# Editing a nanobody against a bacterial cupin domain protein

The target was a cupin domain-containing protein from bacteria.

Target sequence: MADETIFDIAELAATLPATSETMLRDLRLVDREAASCRIFRTYRPVPLHFHVSCDEYLYVLQGRAMFQIGDAEPREVGPGMLIYFPKRTVHGMPALLEEPFVVLAIDTPRRPIDDVTFVDPADGDAKTFIATNALERIYG

Starting nanobody (VHH), numbered sequentially along the chain: EVQLVESGGGLVQAGGSLRLFCAASGFTVSSYNMAWLRQAPGKRREWVALILSNGRTFYADSVKDRFTISRDNAKNTVSLQMNSLKPEDTAIYFCARYSAGSGTLWGQGTQVTVSS

Predicted structure:
């Protein structure tokens, strides 16, 4: 399968469903050793957690949410804002203010599908955290 | 059935005070992140105050030092004490519950009108 190099982000984001059993759903646009590039939608508040494998760059495309780094005061984030944090940074989204909340995400290096650790293990695990949807073909 | 019902809204003069209440049924308020948000006519809904399940509180800059969010676990309510009210605080105020397992629950809202 040939690697795709140009993506219509708005078109691809629209393929994510309106509801989910998981906190997040994503599409992996690029998934290589050096980085994963994803579009994700948040369906629920996300408790404090971290990733051990990757730094994360989050560019908000749509919606508004409260975003928290560690025990700092949560901050409202919305379209055009970039959020960066290195691996093992505790973060979360305690509140969704305007939905759909849709983000372009880049993980460096790539994020394994199951790379999530909740600060309180009772809050979730990889199965409740995120599901990856199949990337739809452009020609239909 | 889970439900949120807001009350305590009304008409108040600028500089006055008002206390809003959010009564919860079907769940325990202390187990969730809870918030007050507001929406003025023609404006986007904006967050006002947030109380996390661990009890920490946060406020939008526009209301800091004037508004206080709190909860009463015995009555299973969340409240918003609003002091030094301004005409700009006129809005419908909504209570929200945020749950990782079941998504966001909204109340129907209560009107606050601050006259100059």
């Amino acid at each position: 399968m040939a690697d795709e190099t140009i993506f219509d982000i708005a078109e691809l984001a629209a393929t994510l469903p309106a509801t989910s059993e998981t906190m997040l759903r994503d599409l992996r646009l690029v998934d290589r050793e050096a980085a994963s590039c994803r579009i994700f939608r948040t369906y629920r508040p996300v408790p404090l957690h971290f990733h051990v494998s990757c730094d994360e760059y989050l560019y908000v495309l749509q919606g508004r949410a409260m975003f928290q780094i560690g025990d700092a005061e949560p901050r409202e984030v919305g379209p055009g804002m970039l959020i960066y944090f290195p691996k093992r940074t505790v973060h979360g989204m305690p509140a969704l203010l305007e939905e759909p909340f849709v983000v372009l995400a880049i993980d460096t290096p790539r994020r394994p599908i199951d790379d999530v650790t909740f600060v309180d293990p009772a809050d979730g695990d990889a199965k409740t955290f995120i599901a990856t949807n199949a990337l739809e073909r452009i020609y239909g | 059935e889970v439900q949120l019902v807001e009350s305590g809204g009304g008409l108040v003069q600028a500089g006055g005070s008002l206390r809003l209440f959010c009564a919860a049924s079907g769940f325990t308020v202390s187990s969730y992140n809870m918030a007050w948000l507001r929406q003025a006519p023609g404006k986007r809904r904006e967050w006002v105050a947030l109380i996390l399940s661990n009890g920490r509180t946060f406020y939008a800059d526009s209301v800091k030092d004037r508004f206080t969010i709190s909860r009463d676990n015995a009555k299973n309510t969340v409240s918003l004490q609003m002091n030094s009210l301004k005409p700009e605080d006129t809005a419908i105020y909504f209570c929200a519950r945020y749950s990782a397992g079941s998504g966001t629950l909204w109340g129907q809202g209560t009107q606050v009108t601050v006259s100059s």

All structures and binding effects described here were predicted by computation, and none was measured.

## CDR3 and the target's Arg44

The first step put histidine in place of Gly101 in the binder's CDR3, and predicted affinity increased. Glycine had made a backbone hydrogen bond to the target's Arg44, and histidine kept it without adding a new contact, so the contacts did not explain the gain. One possibility was that replacing a very flexible residue made the loop easier to hold in its bound shape. His101 became part of the working design.

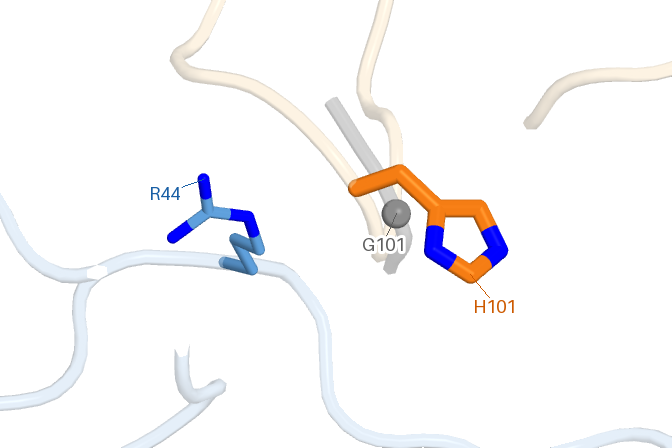
Histidine in place of Gly101 beside the target's Arg44, with the old side chain in gray, the new one in orange and target residues in blue. Here and below, any dashes link polar atoms that lie close in one sampled model; the text goes by what most predictions agree on, which may be fewer bonds.

Arginine in place of Ser102, the next binder residue, was predicted to impair binding severely. Both the old and the new residue only grazed the target's Arg44, so no lost contact accounted for the result. A plausible cause was the arrival of a long, positively charged side chain near an arginine of the target, where the two would tend to repel. The working design kept its serine.

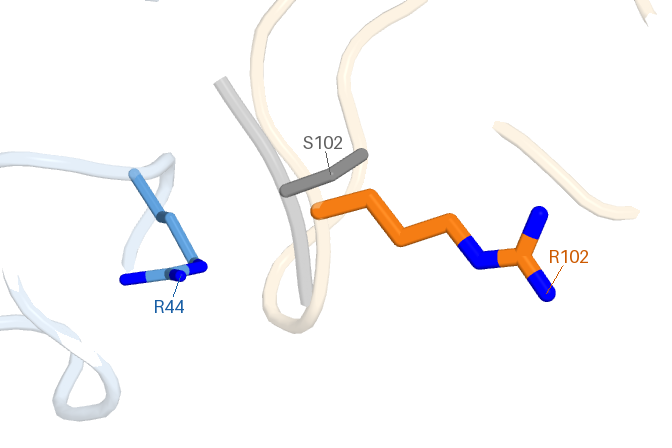
Arginine in place of Ser102, shown with the target's Arg44.

With glycine in place of Ala100, also in CDR3, predicted affinity decreased. Alanine had lain in light contact with the target's Met23, Arg44 and Pro45. Glycine formed a backbone hydrogen bond to that arginine, while the binder's framework residue Trp47 lost its hydrogen bond to the target's Glu76. Removing the methyl group may have loosened the loop and left less nonpolar surface to offer the methionine and proline. The edit was dropped.

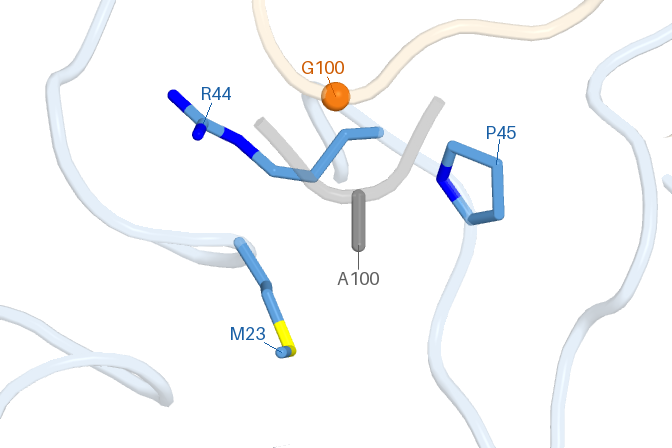
Glycine in place of Ala100, with Met23, Arg44 and Pro45 of the target.

Glycine in place of the binder's Ser99 brought a large predicted loss. The position itself had only marginal contact with the target's Arg44 and Pro45, before and after. The changes appeared elsewhere: the binder's His101 lost its backbone hydrogen bond to that arginine, and Trp47 lost its bond to the target's Glu76. This suggested that the serine helped to shape CDR3 and position its neighbors, even though it did little at the target surface. Ser99 stayed.

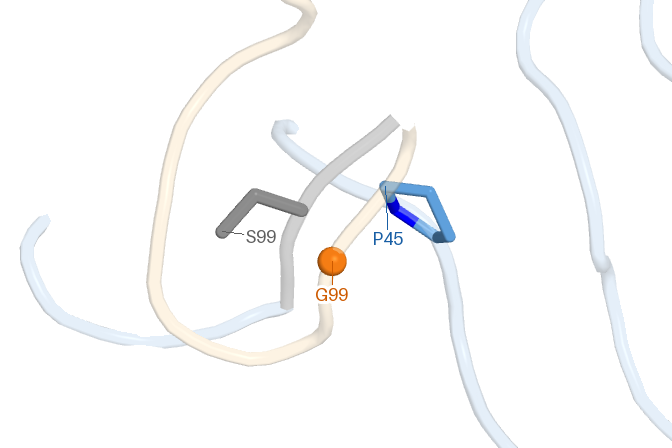
Glycine in place of Ser99, near the target's Pro45.

## The CDR2 edge and the base of CDR3

The next step placed asparagine in place of Arg56 in CDR2, and predicted affinity was essentially unchanged. The arginine had hydrogen-bonded to the backbone of the target's Asp71, whereas the shorter asparagine had no persistent contact with the target. That bond therefore seemed to be worth little, as is often true when water can serve as an alternative partner. With nothing gained, the working design retained Arg56.

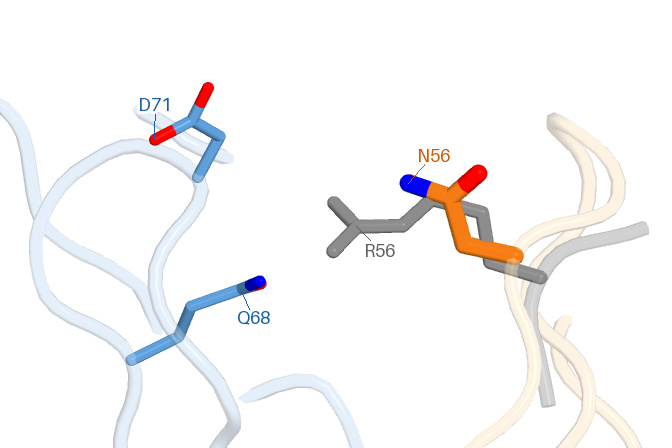
Asparagine in place of Arg56, with the target's Gln68 and Asp71.

Proline in place of the binder's Ala100 was predicted to improve binding. Alanine's slight contacts with the target's Met23, Arg44 and Pro45 gave way to a backbone hydrogen bond to the arginine, and the binder's Trp47 lost its bond to the target's Glu76. Glycine had produced the same exchange of bonds with the opposite outcome, so those bonds could not explain the difference. More likely it lay in the residue itself, since proline adds nonpolar carbons and restricts the backbone, while glycine does neither. Pro100 was carried forward alongside His101.

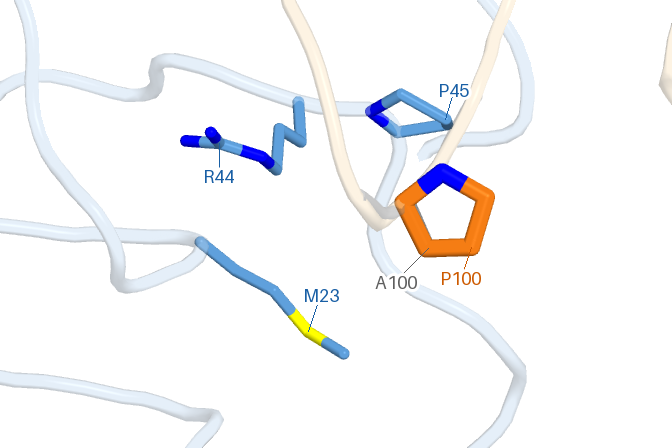
Proline in place of Ala100, with the target's Met23, Arg44 and Pro45.

Tyrosine in place of Phe58, in CDR2, made no appreciable difference to predicted affinity. The phenylalanine ring had rested against the target's Glu73 and Pro74. Tyrosine preserved that packing and, with its added hydroxyl, formed a hydrogen bond to the target's Gln68, but the binder's Arg56 lost its bond to the backbone of the target's Asp71. The two changes may have offset each other, or both may have been minor. Phe58 was kept.

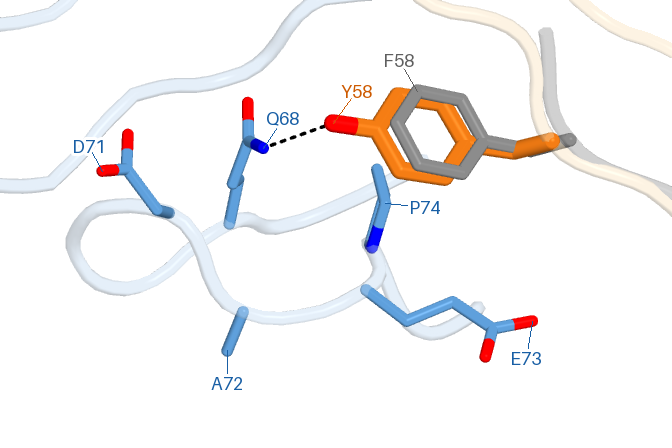
Tyrosine in place of Phe58, with Gln68, Asp71, Glu73 and Pro74 of the target.

Predicted affinity also held steady with phenylalanine in place of Tyr98, at the base of the binder's CDR3. Tyrosine had packed against the target's Pro45, Ala95 and Leu96 and made a hydrogen bond to the Leu96 backbone. Phenylalanine, which lacks the hydroxyl, gave up the bond but kept the packing. The useful part of the residue thus appeared to be its aromatic ring, a good match for this nonpolar patch. The working design continued with Tyr98.

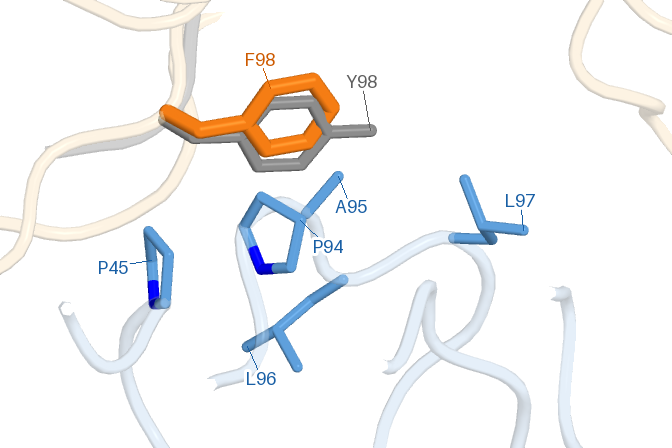
Phenylalanine in place of Tyr98, with the target's Pro45 and residues Pro94 to Leu97.

## The middle of CDR3 and position 58

Valine in place of the binder's Pro100 gave a predicted gain. It retained proline's backbone hydrogen bond to the target's Arg44 and added packing against the target's Met23 and Pro47. The branched, nonpolar side chain probably filled the space by these residues better than the proline ring had. Across the series, the predicted order was glycine, alanine, proline and valine, from weakest to strongest, which fitted a site that rewarded nonpolar contact. Val100 replaced Pro100 in the working design.

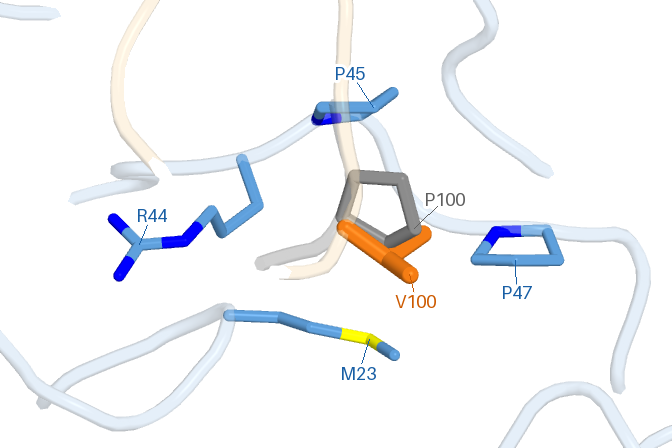
Valine in place of Pro100, with the target's Met23, Arg44, Pro45 and Pro47.

When the binder carried tryptophan in place of Ser99, predicted affinity decreased sharply. Despite its size, tryptophan touched the target's Arg44 and Pro45 as faintly as serine had. The binder's Trp47 gained packing against the target's Glu76, but Tyr98 lost its hydrogen bond to the backbone of the target's Leu96, and Thr104 lost its bond to the target's Glu99. Since the Tyr98 bond had already seemed dispensable, these losses were probably signs of a wider disturbance of CDR3. Both removing the serine side chain and greatly enlarging it had now been costly, which pointed to a structural role, and serine remained.

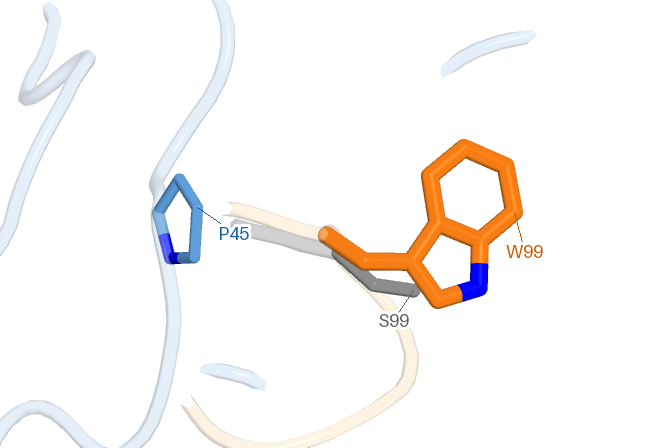
Tryptophan in place of Ser99, near the target's Pro45.

Glutamine in place of the binder's Ser102 was neutral for predicted binding. In the working design, the serine by now made a backbone hydrogen bond to the target's Arg44, and glutamine did the same. Tolerance of this longer, uncharged side chain supported the idea that charge had been the trouble with arginine, although arginine is larger still and had been tried before position 100 changed. The edit was not adopted.

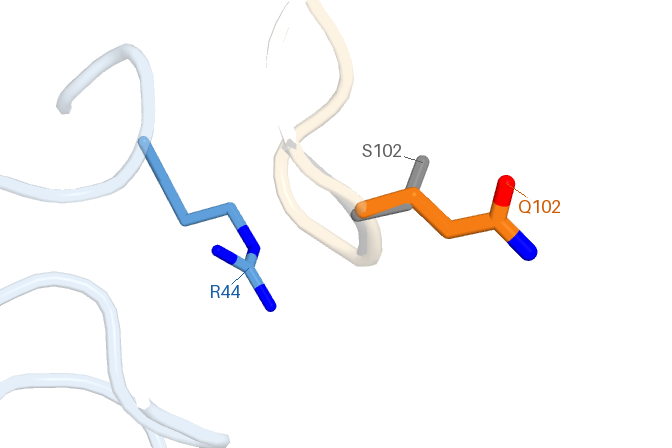
Glutamine in place of Ser102, beside the target's Arg44.

Tyrosine in place of the binder's Phe58 was then tried with Val100 present, and predicted affinity again stayed about level. As before, the ring lay against the target's Glu73 and Pro74, a hydrogen bond formed to the target's Gln68, and the binder's Arg56 let go of the target's Asp71 backbone. The repeat suggested that either aromatic residue served equally well here, whether position 100 held proline or valine. The working design kept phenylalanine.

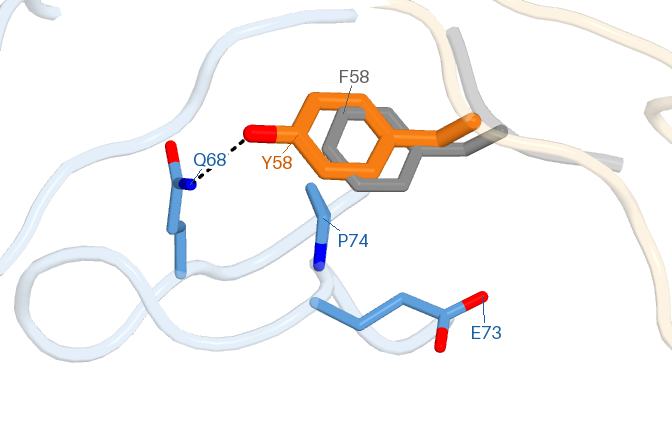
Tyrosine in place of Phe58, with the target's Gln68, Glu73 and Pro74.

Threonine in place of the binder's Ser102 produced neither a predicted gain nor a loss. Serine's backbone hydrogen bond to the target's Arg44 disappeared, leaving threonine in only glancing contact with that residue. The bond apparently contributed little, and the position had accepted each uncharged polar side chain tried. Ser102 was left as it was.

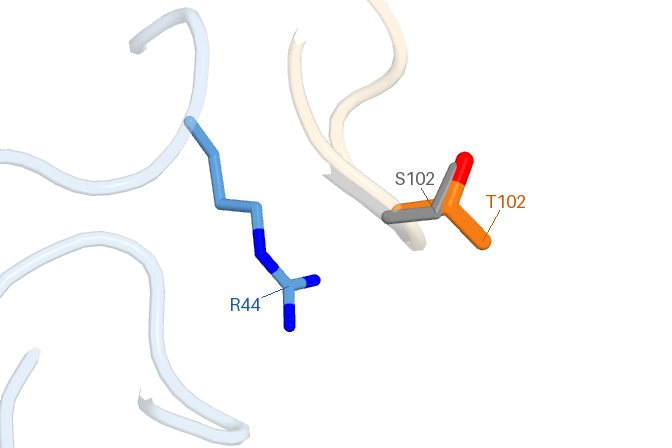
Threonine in place of Ser102, beside the target's Arg44.

## CDR1 and the flank of CDR3

Aspartate in place of Asn33, in CDR1, was predicted to impair binding greatly. Asparagine had hydrogen-bonded to the backbone of the target's Pro94. Aspartate instead formed a salt bridge with the target's Arg44, and the whole binder shifted on the target. In the new pose, the binder's own Arg44 paired with the target's Glu76, and Trp47 moved off the target's Leu97 onto Pro74 and Pro94. The binder's Arg56 also lost its bond to the target's Asp71 backbone, and Phe58 lost its packing against the target's Glu73.

A proline in a chain offers only its carbonyl oxygen for backbone hydrogen bonding. The amide of asparagine can donate to that oxygen, but a charged aspartate cannot. Loss of this anchor, perhaps together with the pull of the target's arginine, probably favored the altered pose, and the new salt bridges did not compensate. Asn33 was retained.

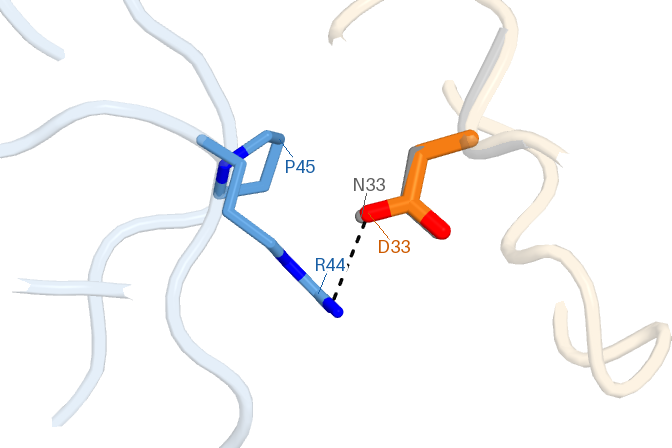
Aspartate in place of Asn33, with the old binder laid onto the new pose and the target's Arg44 and Pro45 drawn.

Glutamate in place of Gly103, in CDR3, left predicted affinity much the same. Glycine had brushed the target's Tyr43 and Arg44, and glutamate brushed Thr19 and Arg44. No salt bridge formed, so placing an opposite charge nearby did not by itself create a useful interaction. The position seemed to have room for a side chain without benefiting from this one, and the edit was set aside.

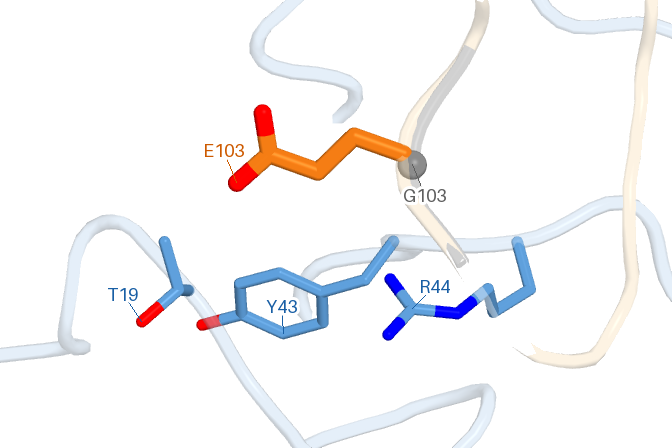
Glutamate in place of Gly103, with the target's Thr19, Tyr43 and Arg44.

## The resulting design and its interface

The best design overall was the one reached in the ninth step, with valine in place of Ala100 and histidine in place of Gly101. It showed a large predicted gain over the starting nanobody, and its interface was modelled with confidence.

Final sequence: EVQLVESGGGLVQAGGSLRLFCAASGFTVSSYNMAWLRQAPGKRREWVALILSNGRTFYADSVKDRFTISRDNAKNTVSLQMNSLKPEDTAIYFCARYSVHSGTLWGQGTQVTVSS

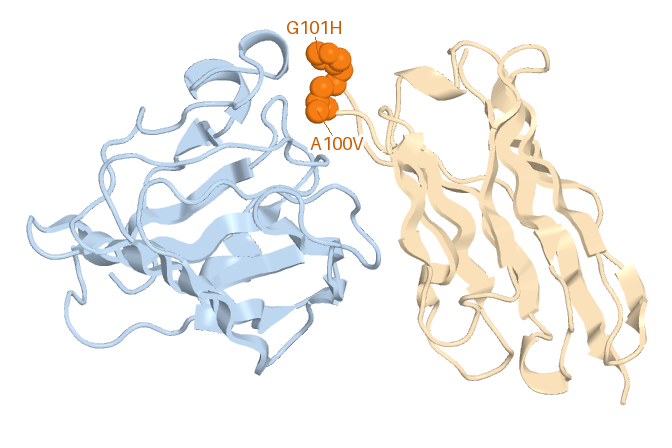
The whole final complex, with the target in pale blue, the binder in pale orange and the side chains that differ from the start as orange spheres.

In the final model, the binder's framework shared the interface with its loops. Leu37 and Trp47 packed against the target's Leu97, Trp47 also met the target's Met66, and Leu50 of CDR2 lay against the target's Pro94. The binder's Lys64 formed a salt bridge with the target's Glu73, Thr104 hydrogen-bonded to the target's Glu99, and the binder's Arg44 lay against the like-charged Arg64 of the target. None of these binder positions was edited, so their individual worth remained untested.

The predictions favored a binder that covered the target's nonpolar patches from a well-shaped CDR3. That meant a compact nonpolar side chain at position 100, with valine the best tried, against the target's Met23 and Pro47, and histidine rather than glycine at 101. They also favored keeping serine at 99 and a neutral hydrogen-bond donor, asparagine, at 33 facing the target's Pro94 backbone. Phenylalanine and tyrosine served equally at 98, against the target's Pro45, Ala95 and Leu96, and at 58, against its Glu73 and Pro74. Positions 56 and 103 tolerated the edits tried, and 102 accepted uncharged polar residues.

The predictions argued against glycine at 99 or 100, a bulky tryptophan at 99, arginine at 102 near the target's Arg44, and aspartate at 33. A new hydrogen bond or salt bridge was not in itself enough for a predicted gain; the clearest route to one was added nonpolar packing that left the pose intact.